# Side-chain replacements in a minibinder against antitoxin HigA

The target is antitoxin HigA from Eubacteriales.

Target sequence: MDDLKRHLQESLNDPAFRKVWAETEPEYQVVRQLIATRLNKGLTQKELAKLVGTTQSTIARIENGGQNVSIRTLSKLASALESEVKITLQPR

Starting binder sequence: MLIWMIGAQIEAAINILKDSGLDTKNDVKILEELLEDFKGVTPEDKEDLKKLLEKVKKAKGKMSKDALKKVEAYFDRMIKALEDAIND

Predicted complex (target, then binder):
């Protein structure tokens, strides 16, 4: 459980990893919410795939960052999970 | 988080090899194929994680000596994280 957070913190000491992680992190945060919502509904990846008319492999790739997720696709997944998408751009 | 973190290790290793000035095209290809293998894994399935661990070890063994000198740490991090997840 804490092993994974420890691995992440140790990896963040490496500038090359930190650069990649920073570029990845916003997508990860969106997909993390998708994963949490699916799990809160008690659905497997296969069951979500069936609800939206795709394959379990496609859901796995989306949840693992192996497939770029359009806002349209995210909206379709969220709708199947009885959820809404709200996107905010924060000024720096 | 596990798969996303491992993916970032692989991408960091690819970036290091591409920036190295060494002839690492084959080594980069091995890492790119490994990255695709991660993207289809079900992290809740320990058998999938065990298969992925073996692929990481095999990919490490295919690396040229010069490439491994630069990126061995990334393989070691991936292996340790996968071992911890399998044993959890």
């Amino acid at each position: 459980m804490d092993d994974l957070k420890r691995h992440l913190q140790e990896s963040l000491n490496d500038p090359a990893f930190r650069k990649v992680w920073a570029e990845t992190e916003p997508e990860y945060q969106v997909v993390r919410q998708l994963i949490a919502t699916r799990l809160n509904k008690g659905l497997t990846q296969k069951e979500l795939a069936k609800l939206v008319g795709t394959t379990q492999s496609t859901i796995a790739r989306i949840e693992n960052g192996g497939q770029n997720v359009s806002i349209r696709t995210l909206s379709k997944l969220a709708s199947a999970l009885e959820s809404e998408v709200k996107i905010t751009l924060q000024p720096r | 988080m596990l798969i996303w973190m491992i993916g970032a290790q692989i991408e960091a290793a690819i970036n290091i090899l591409k920036d190295s000035g060494l002839d690492t095209k084959n080594d980069v290809k091995i890492l790119e194929e490994l990255l695709e293998d991660f993207k289809g894994v079900t992290p809740e399935d320990k058998e999938d994680l065990k298969k992925l661990l073996e692929k990481v070890k095999k990919a490490k063994g295919k690396m040229s000596k010069d490439a491994l000198k630069k990126v061995e740490a990334y393989f070691d991090r991936m292996i340790k994280a996968l071992e911890d997840a399998i044993n959890d």

All structures are computed rather than measured, as is every judgment that a change strengthens, weakens or preserves binding.

## Round 1: p.Leu2Phe and p.Ile3Trp

Both replacements put aromatic rings in the binder's first helix, where Leu2 rests against target Leu4 and Ile3 against target Asn64. The prediction is a probably worse binder, so the starting design remains the parent, the best design so far.

Phe2 still meets target Leu4, but Trp3 only grazes target Asn64. Binder Met1 loses target Leu4 and Lys5, and binder Glu36 loses its salt bridge to target Arg61. Added bulk may shift the helix, though neither ring can be blamed individually.

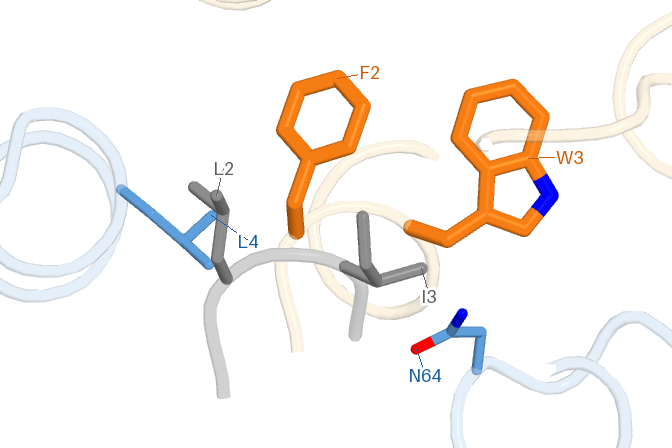
Replacements p.Leu2Phe and p.Ile3Trp beside target Leu4 and Asn64, with old side chains gray, new ones orange and target residues blue. Only one of the repeated predictions is pictured each time, with dashes for its possible hydrogen bonds; the text counts only contacts that most of the models share.

## Round 2: p.Ile3Met and p.Glu11Lys

In the binder's first helix, Ile3 touches target Asn64 and Glu11 lies against target Val20. With these replacements, predicted binding goes up, and both pass into the new parent.

Met3 and Lys11 keep the same partners. Binder Glu44 gains a salt bridge to target Arg38, while binder Lys39 trades packing against target Gly65 for the similarly charged Arg61. Flexible methionine may settle more easily, or lysine may suit this acidic stretch of the target, but their contributions cannot be separated.

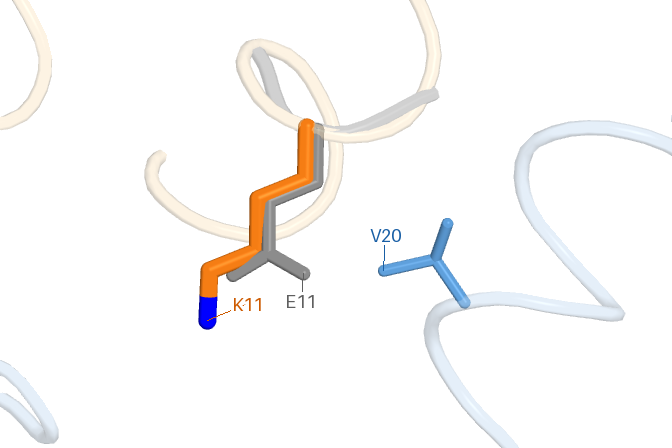
Replacement p.Glu11Lys beside target Val20.

## Round 3: p.Met3Asn and p.Ala12Tyr

Binder Met3 contacts target Asn64, and Ala12, farther along the same helix, sits against target Ala16. Under these replacements, modelled affinity falls sharply, and the parent stays.

The variant cannot be placed reliably on the target, so its contacts are unknown. Tyrosine may overcrowd a spot where two alanines meet, although polar Asn3 could also contribute.

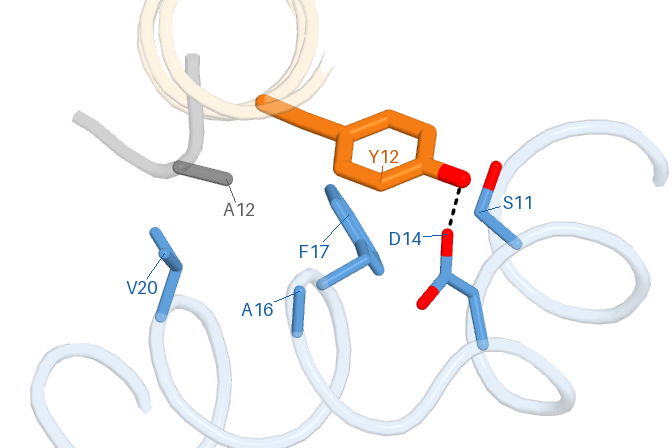
Replacement p.Ala12Tyr with target Ser11, Asp14, Ala16, Phe17 and Val20.

## Round 4: p.Phe38Leu and p.Tyr74Arg

Phe38, in the binder's second helix, only brushes target Asn64. Tyr74, in its fourth, leans on target Asp14 and hydrogen-bonds to it. Computed affinity stays near the parent's, and neither replacement is kept.

Leu38 remains marginal. Arg74 forms a salt bridge with target Asp14, while binder Arg77 loses its own bridge and packing there. One arginine seems simply to take over from the other.

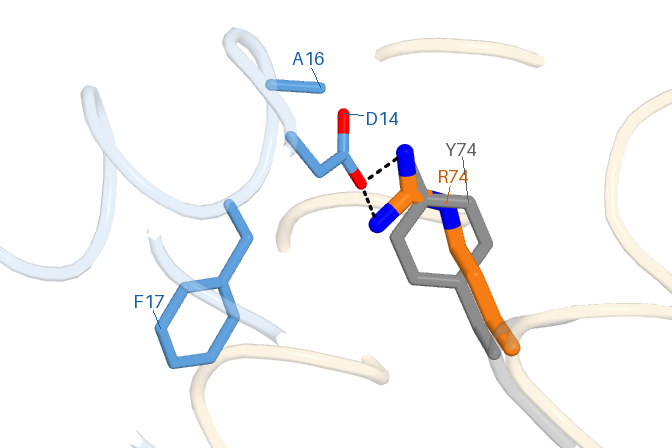
Replacement p.Tyr74Arg with target Asp14, Ala16 and Phe17.

## Round 5: p.Met5Leu and p.Asp84Glu

Binder Met5, in the first helix, nestles among target His7, Leu8 and Phe17. Binder Asp84, in the fourth, hydrogen-bonds to target His7 near the negatively charged Asp3. The pair is expected to leave binding much as it is, and the parent stands.

Leu5 now contacts target Leu4, Leu8 and Trp21, apparently exchanging comparable hydrophobic surfaces. Glu84 keeps the hydrogen bond and adds a salt bridge to target Arg6, but the like charge remains close.

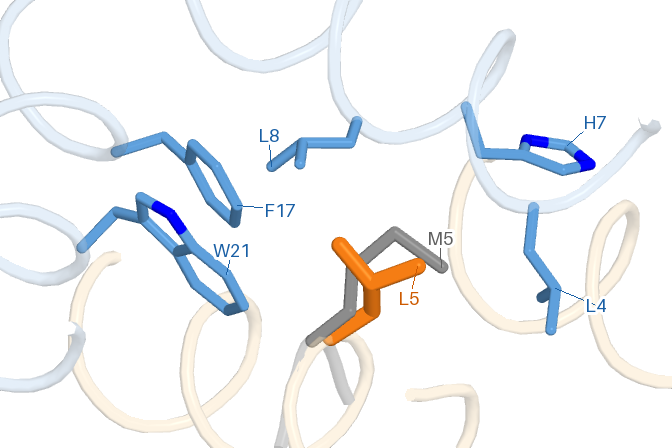
Replacement p.Met5Leu among target Leu4, His7, Leu8, Phe17 and Trp21.

## Round 6: p.Asp88Asn

Asp88, the binder's last residue, has no lasting contact with the target. Removing its charge is predicted to be a roughly neutral change and is not carried forward.

Asn88 hydrogen-bonds to target Asp3. A bond at a chain end probably earns little, because water competes for it and forming it costs mobility.

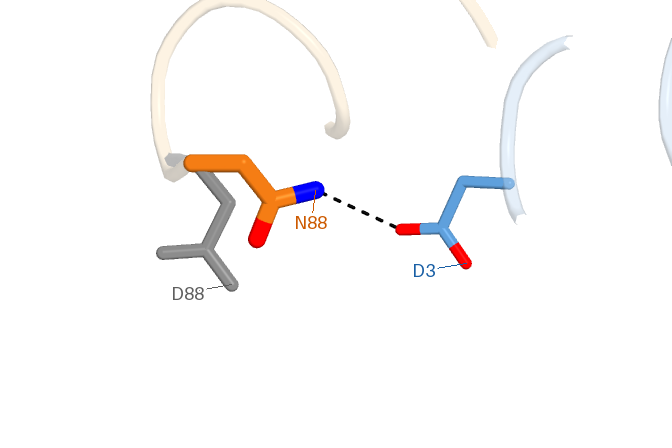
Replacement p.Asp88Asn beside target Asp3.

## Round 7: p.Arg77Lys

Arg77, in the binder's fourth helix, lies against target Asp14 in a salt bridge. With lysine here, modelled binding stays about level, and the parent keeps arginine.

Lys77 only skims target Glu10, Ser11 and Asp14. The bridge therefore appears dispensable, perhaps because binder Tyr74 still holds the same aspartate.

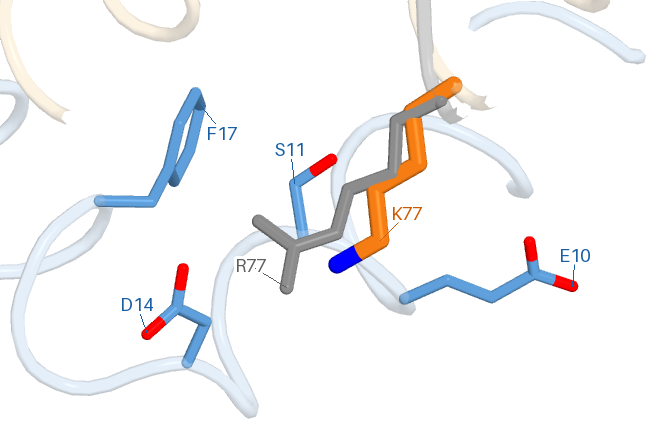
Replacement p.Arg77Lys with target Glu10, Ser11, Asp14 and Phe17.

## Round 8: p.Met5Leu and p.Gln9Tyr

Binder Met5 touches target His7, Leu8 and Phe17. One turn along, Gln9 also touches that phenylalanine and hydrogen-bonds to target Ser11. Under both replacements, predicted affinity holds about steady, and neither is adopted.

Leu5 retains target Leu8 and Phe17, while Tyr9 preserves glutamine's interactions and adds packing against target Ser11. Losses elsewhere may offset this: binder Trp4 and Ala12 stop packing against target Glu63 and Ala16, respectively, and the bridge to target Arg38 opens.

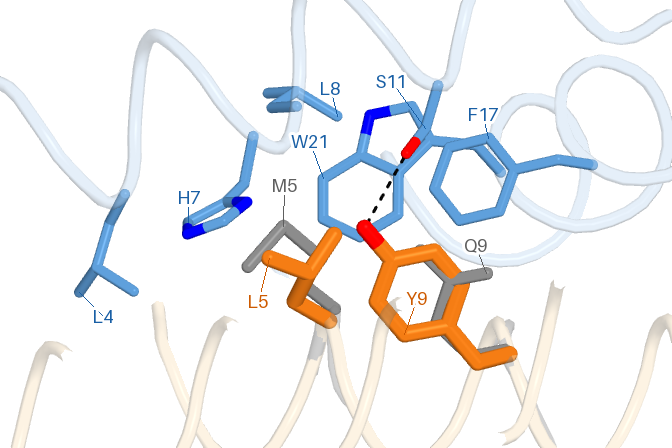
Replacements p.Met5Leu and p.Gln9Tyr with target residues including His7, Leu8, Ser11 and Phe17.

## Round 9: p.Ala8Ile

Ala8, in the binder's first helix, faces target Phe17. The variant roughly retains the parent's computed affinity and does not displace it.

Ile8 reaches target Val20 and Trp21 as well as Phe17. However, target Glu63 loses its packing with binder Trp4 and lies near the negative charge of binder Glu44. These changes may cancel the benefit of burying more surface.

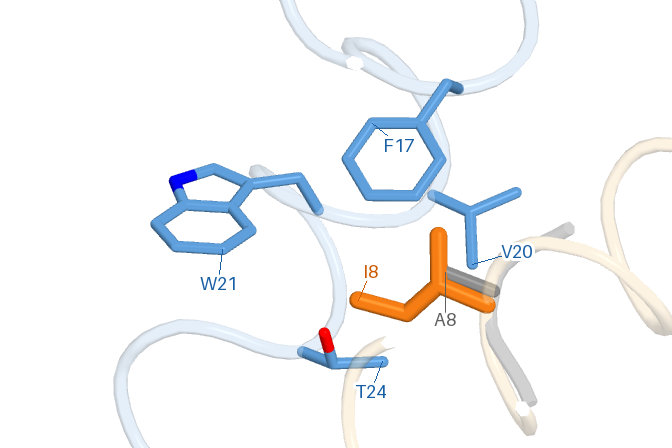
Replacement p.Ala8Ile with target Phe17, Val20, Trp21 and Thr24.

## Round 10: p.Met5Leu

Binder Met5, which sits against target His7, Leu8 and Phe17, is now replaced alone. Leucine is expected to leave binding essentially unchanged, and methionine stays.

Leu5 keeps the same partners. Together with rounds 5 and 8, this suggests that the patch accepts either medium-sized hydrophobic side chain.

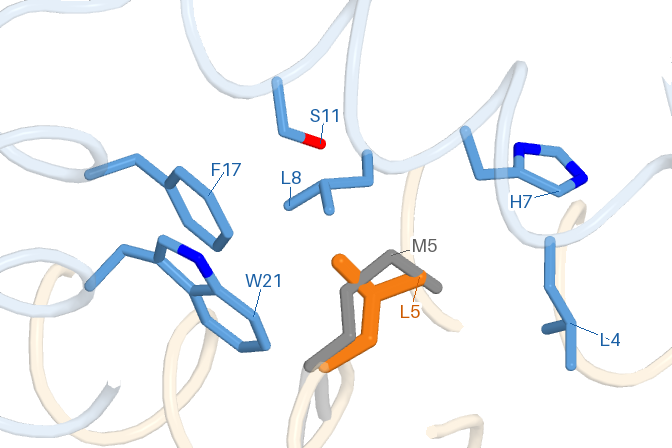
Replacement p.Met5Leu with target Leu4, His7, Leu8, Ser11, Phe17 and Trp21.

## Round 11: p.Leu2Lys

Binder Leu2 makes a nonpolar contact with target Leu4. The lysine variant is predicted to be a probably weaker binder and is set aside.

Lys2 still touches target Leu4, but binder Met1 loses target Tyr28 and binder Ala81 loses target His7. New contacts elsewhere, with target Thr44, Gln45 and Asn64, apparently do not compensate. A charged group likely makes a poorer neighbor for the target's leucine.

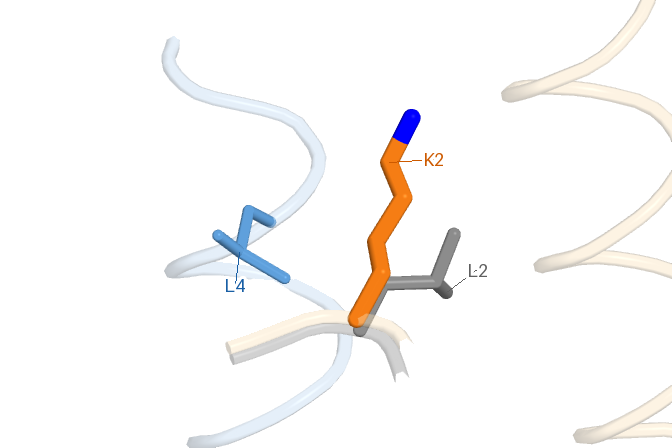
Replacement p.Leu2Lys beside target Leu4.

## Round 12: p.Lys80Glu

Lys80, in the binder's fourth helix, rests on target His7. When its charge is reversed, computed binding hardly moves, and the parent is unchanged.

Glu80 rests on the same histidine, and binder Glu44 comes near the like-charged target Glu63. The histidine contact probably relies on the hydrocarbon stem that lysine and glutamate share.

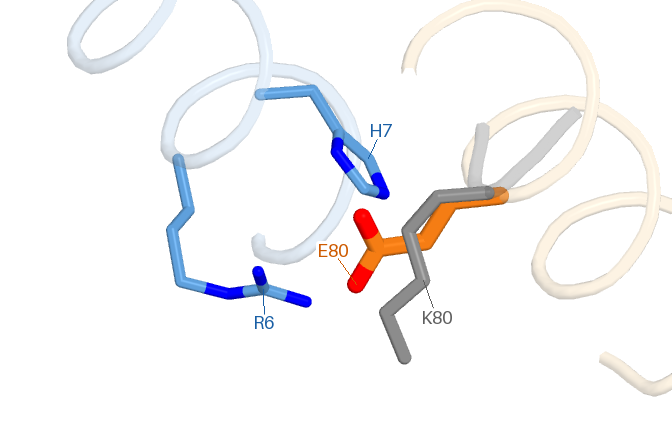
Replacement p.Lys80Glu with target Arg6 and His7.

## Round 13: p.Thr42Arg

Thr42, in the loop after the binder's second helix, makes only glancing contact with target Gln45 and Gln56. Under this replacement, predicted affinity remains about the same, and threonine stays.

Arg42 finds no stable partner. The salt bridges from binder Glu36 to target Arg61 and from binder Glu44 to target Arg38 disappear. Binder Lys39 also draws its charge away from target Arg61, which may partly compensate.

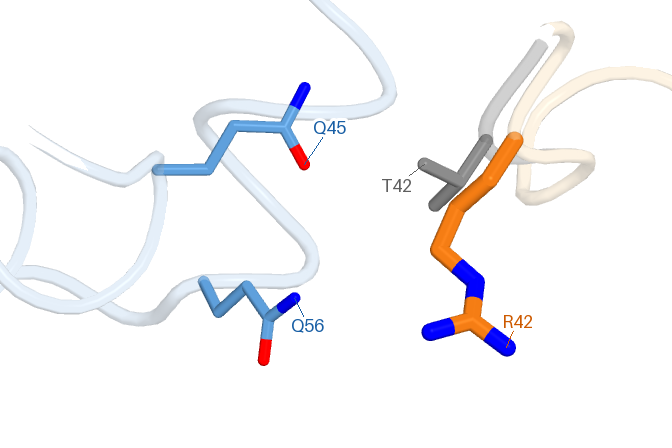
Replacement p.Thr42Arg with target Gln45 and Gln56.

## Round 14: p.Met1Phe

Met1, at the binder's amino terminus, tucks against target Leu4, Lys5 and Tyr28. Modelled affinity is greatly diminished relative to the parent, which is retained.

Phe1 contacts target Leu4, Leu8, Trp21 and Tyr28. Packing against target Glu63 and Ala16 is lost elsewhere, as is the bridge to target Arg38. The rigid ring may pry at the first helix, but round 8 tolerates those same losses, so the contacts do not explain the size of the drop.

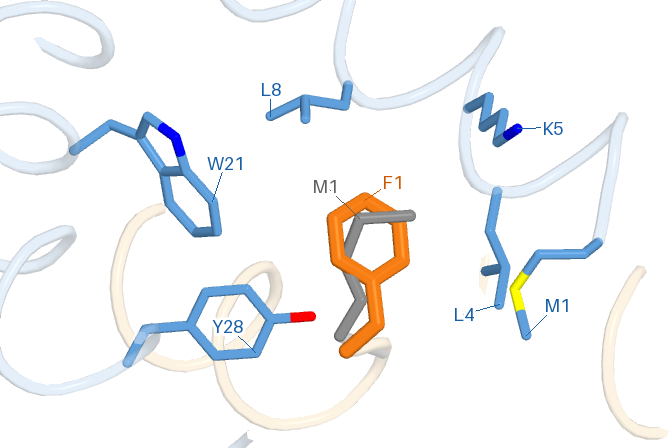
Replacement p.Met1Phe with target residues including Leu4, Lys5, Leu8, Trp21 and Tyr28.

## Round 15: p.Trp4Asp and p.Ala12Val

Trp4, in the binder's first helix, is surrounded by target Trp21, Thr24, Glu27, Tyr28, Val31, Glu63, Asn64 and Gly65, and hydrogen-bonds to the Glu63 backbone. Binder Ala12 meets target Ala16. These replacements are expected to weaken binding severely, and both are discarded.

No dependable bound structure emerges. Putting a small, charged aspartate in the tryptophan's pocket is a plausible cause, but branched Val12 may also crowd the interface.

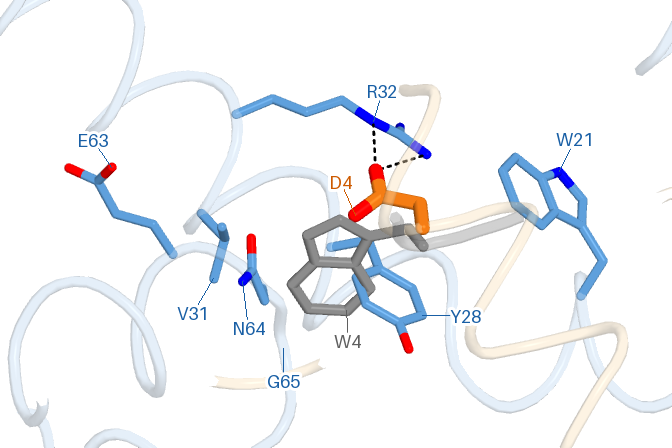
Replacement p.Trp4Asp with target residues including Trp21, Tyr28, Val31, Glu63 and Asn64.

## Round 16: p.Lys39Ser

Lys39, in the binder's second helix, lies against target Gly66 and the similarly charged Arg61. It hydrogen-bonds to the glycine's backbone and, through its own backbone, to target Asn64. The prediction is a probably neutral change, and lysine stays.

Ser39 keeps the packing and hydrogen-bonds to target Arg61. Relief of repulsion may balance the loss of the earlier hydrogen bonds and of the bridge from binder Glu44 to target Arg38.

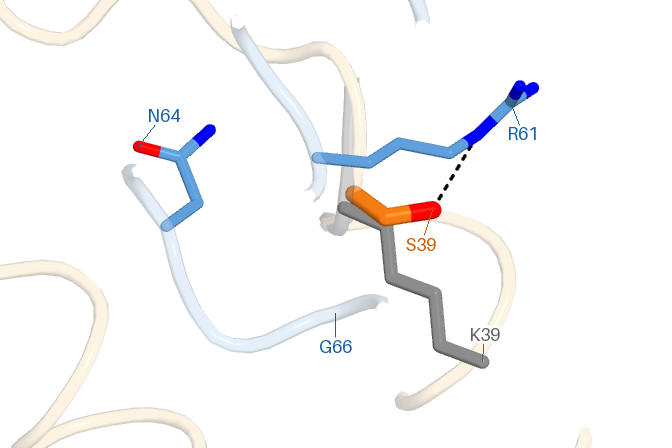
Replacement p.Lys39Ser with target Arg61, Asn64 and Gly66.

## Round 17: p.Thr42Asp

In the parent, loop residue Thr42 scarcely reaches target Gln45 and Gln56. With aspartate here, predicted binding rises, and the variant becomes the parent.

Asp42 settles against target Gln45. Meanwhile, target Glu63 loses its packing with binder Trp4 and sits near binder Glu44. The firmer loop contact, which arginine does not make, may explain the gain, and a negative charge may suit a region containing target Arg38 and Arg61.

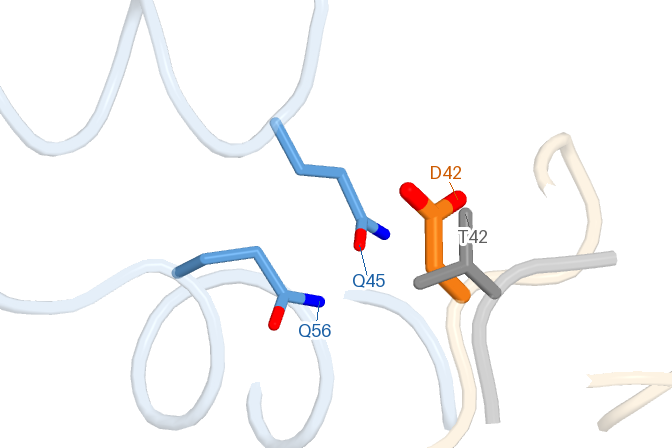
Replacement p.Thr42Asp with target Gln45 and Gln56.

## The design carrying p.Ile3Met, p.Glu11Lys and p.Thr42Asp

The round 17 variant ranks best overall and is predicted to bind far better than the starting design, with a confidently modelled interface.

Final binder sequence: MLMWMIGAQIKAAINILKDSGLDTKNDVKILEELLEDFKGVDPEDKEDLKKLLEKVKKAKGKMSKDALKKVEAYFDRMIKALEDAIND

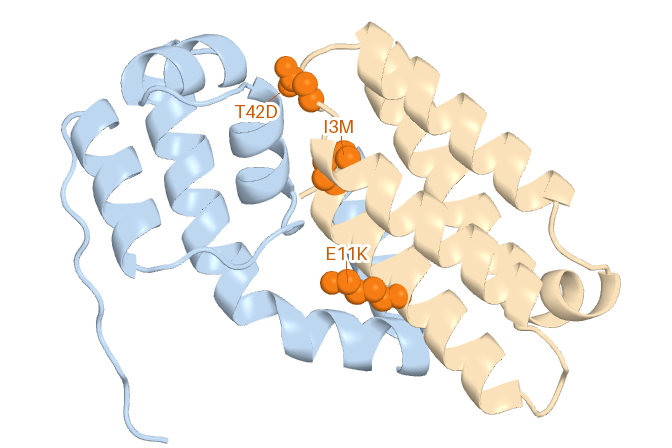
The whole final complex, with the target pale blue, the binder pale orange and side chains that differ from the start as orange spheres.

## What HigA wants from a binder

The predictions favor a closely fitted first helix, with binder Trp4 in the pocket around target Trp21, Tyr28 and Val31. Nearby, they favor flexible Met1, nonpolar Leu2, methionine or leucine at position 5, and Met3 and Lys11 as a pair. Binder position 8 accepts alanine or isoleucine. Small Ala12 looks safest, although it and Trp4 are only replaced alongside another residue.

A second contact region joins the binder's backbone at positions 38, 39 and 41 to target Asn64. Here the models favor aspartate at binder position 42, against target Gln45. The binder's fourth helix, facing target His7 and Asp14, tolerates varied polar residues, and new salt bridges there bring no clear predicted gain.

The predictions argue against phenylalanine at binder position 1 and lysine at position 2. They also disfavor aromatic rings at both 2 and 3, Asn3 with Tyr12, and Asp4 with Val12. Every predicted loss involves the first helix or the residue just before it, so size and polarity need the most care there.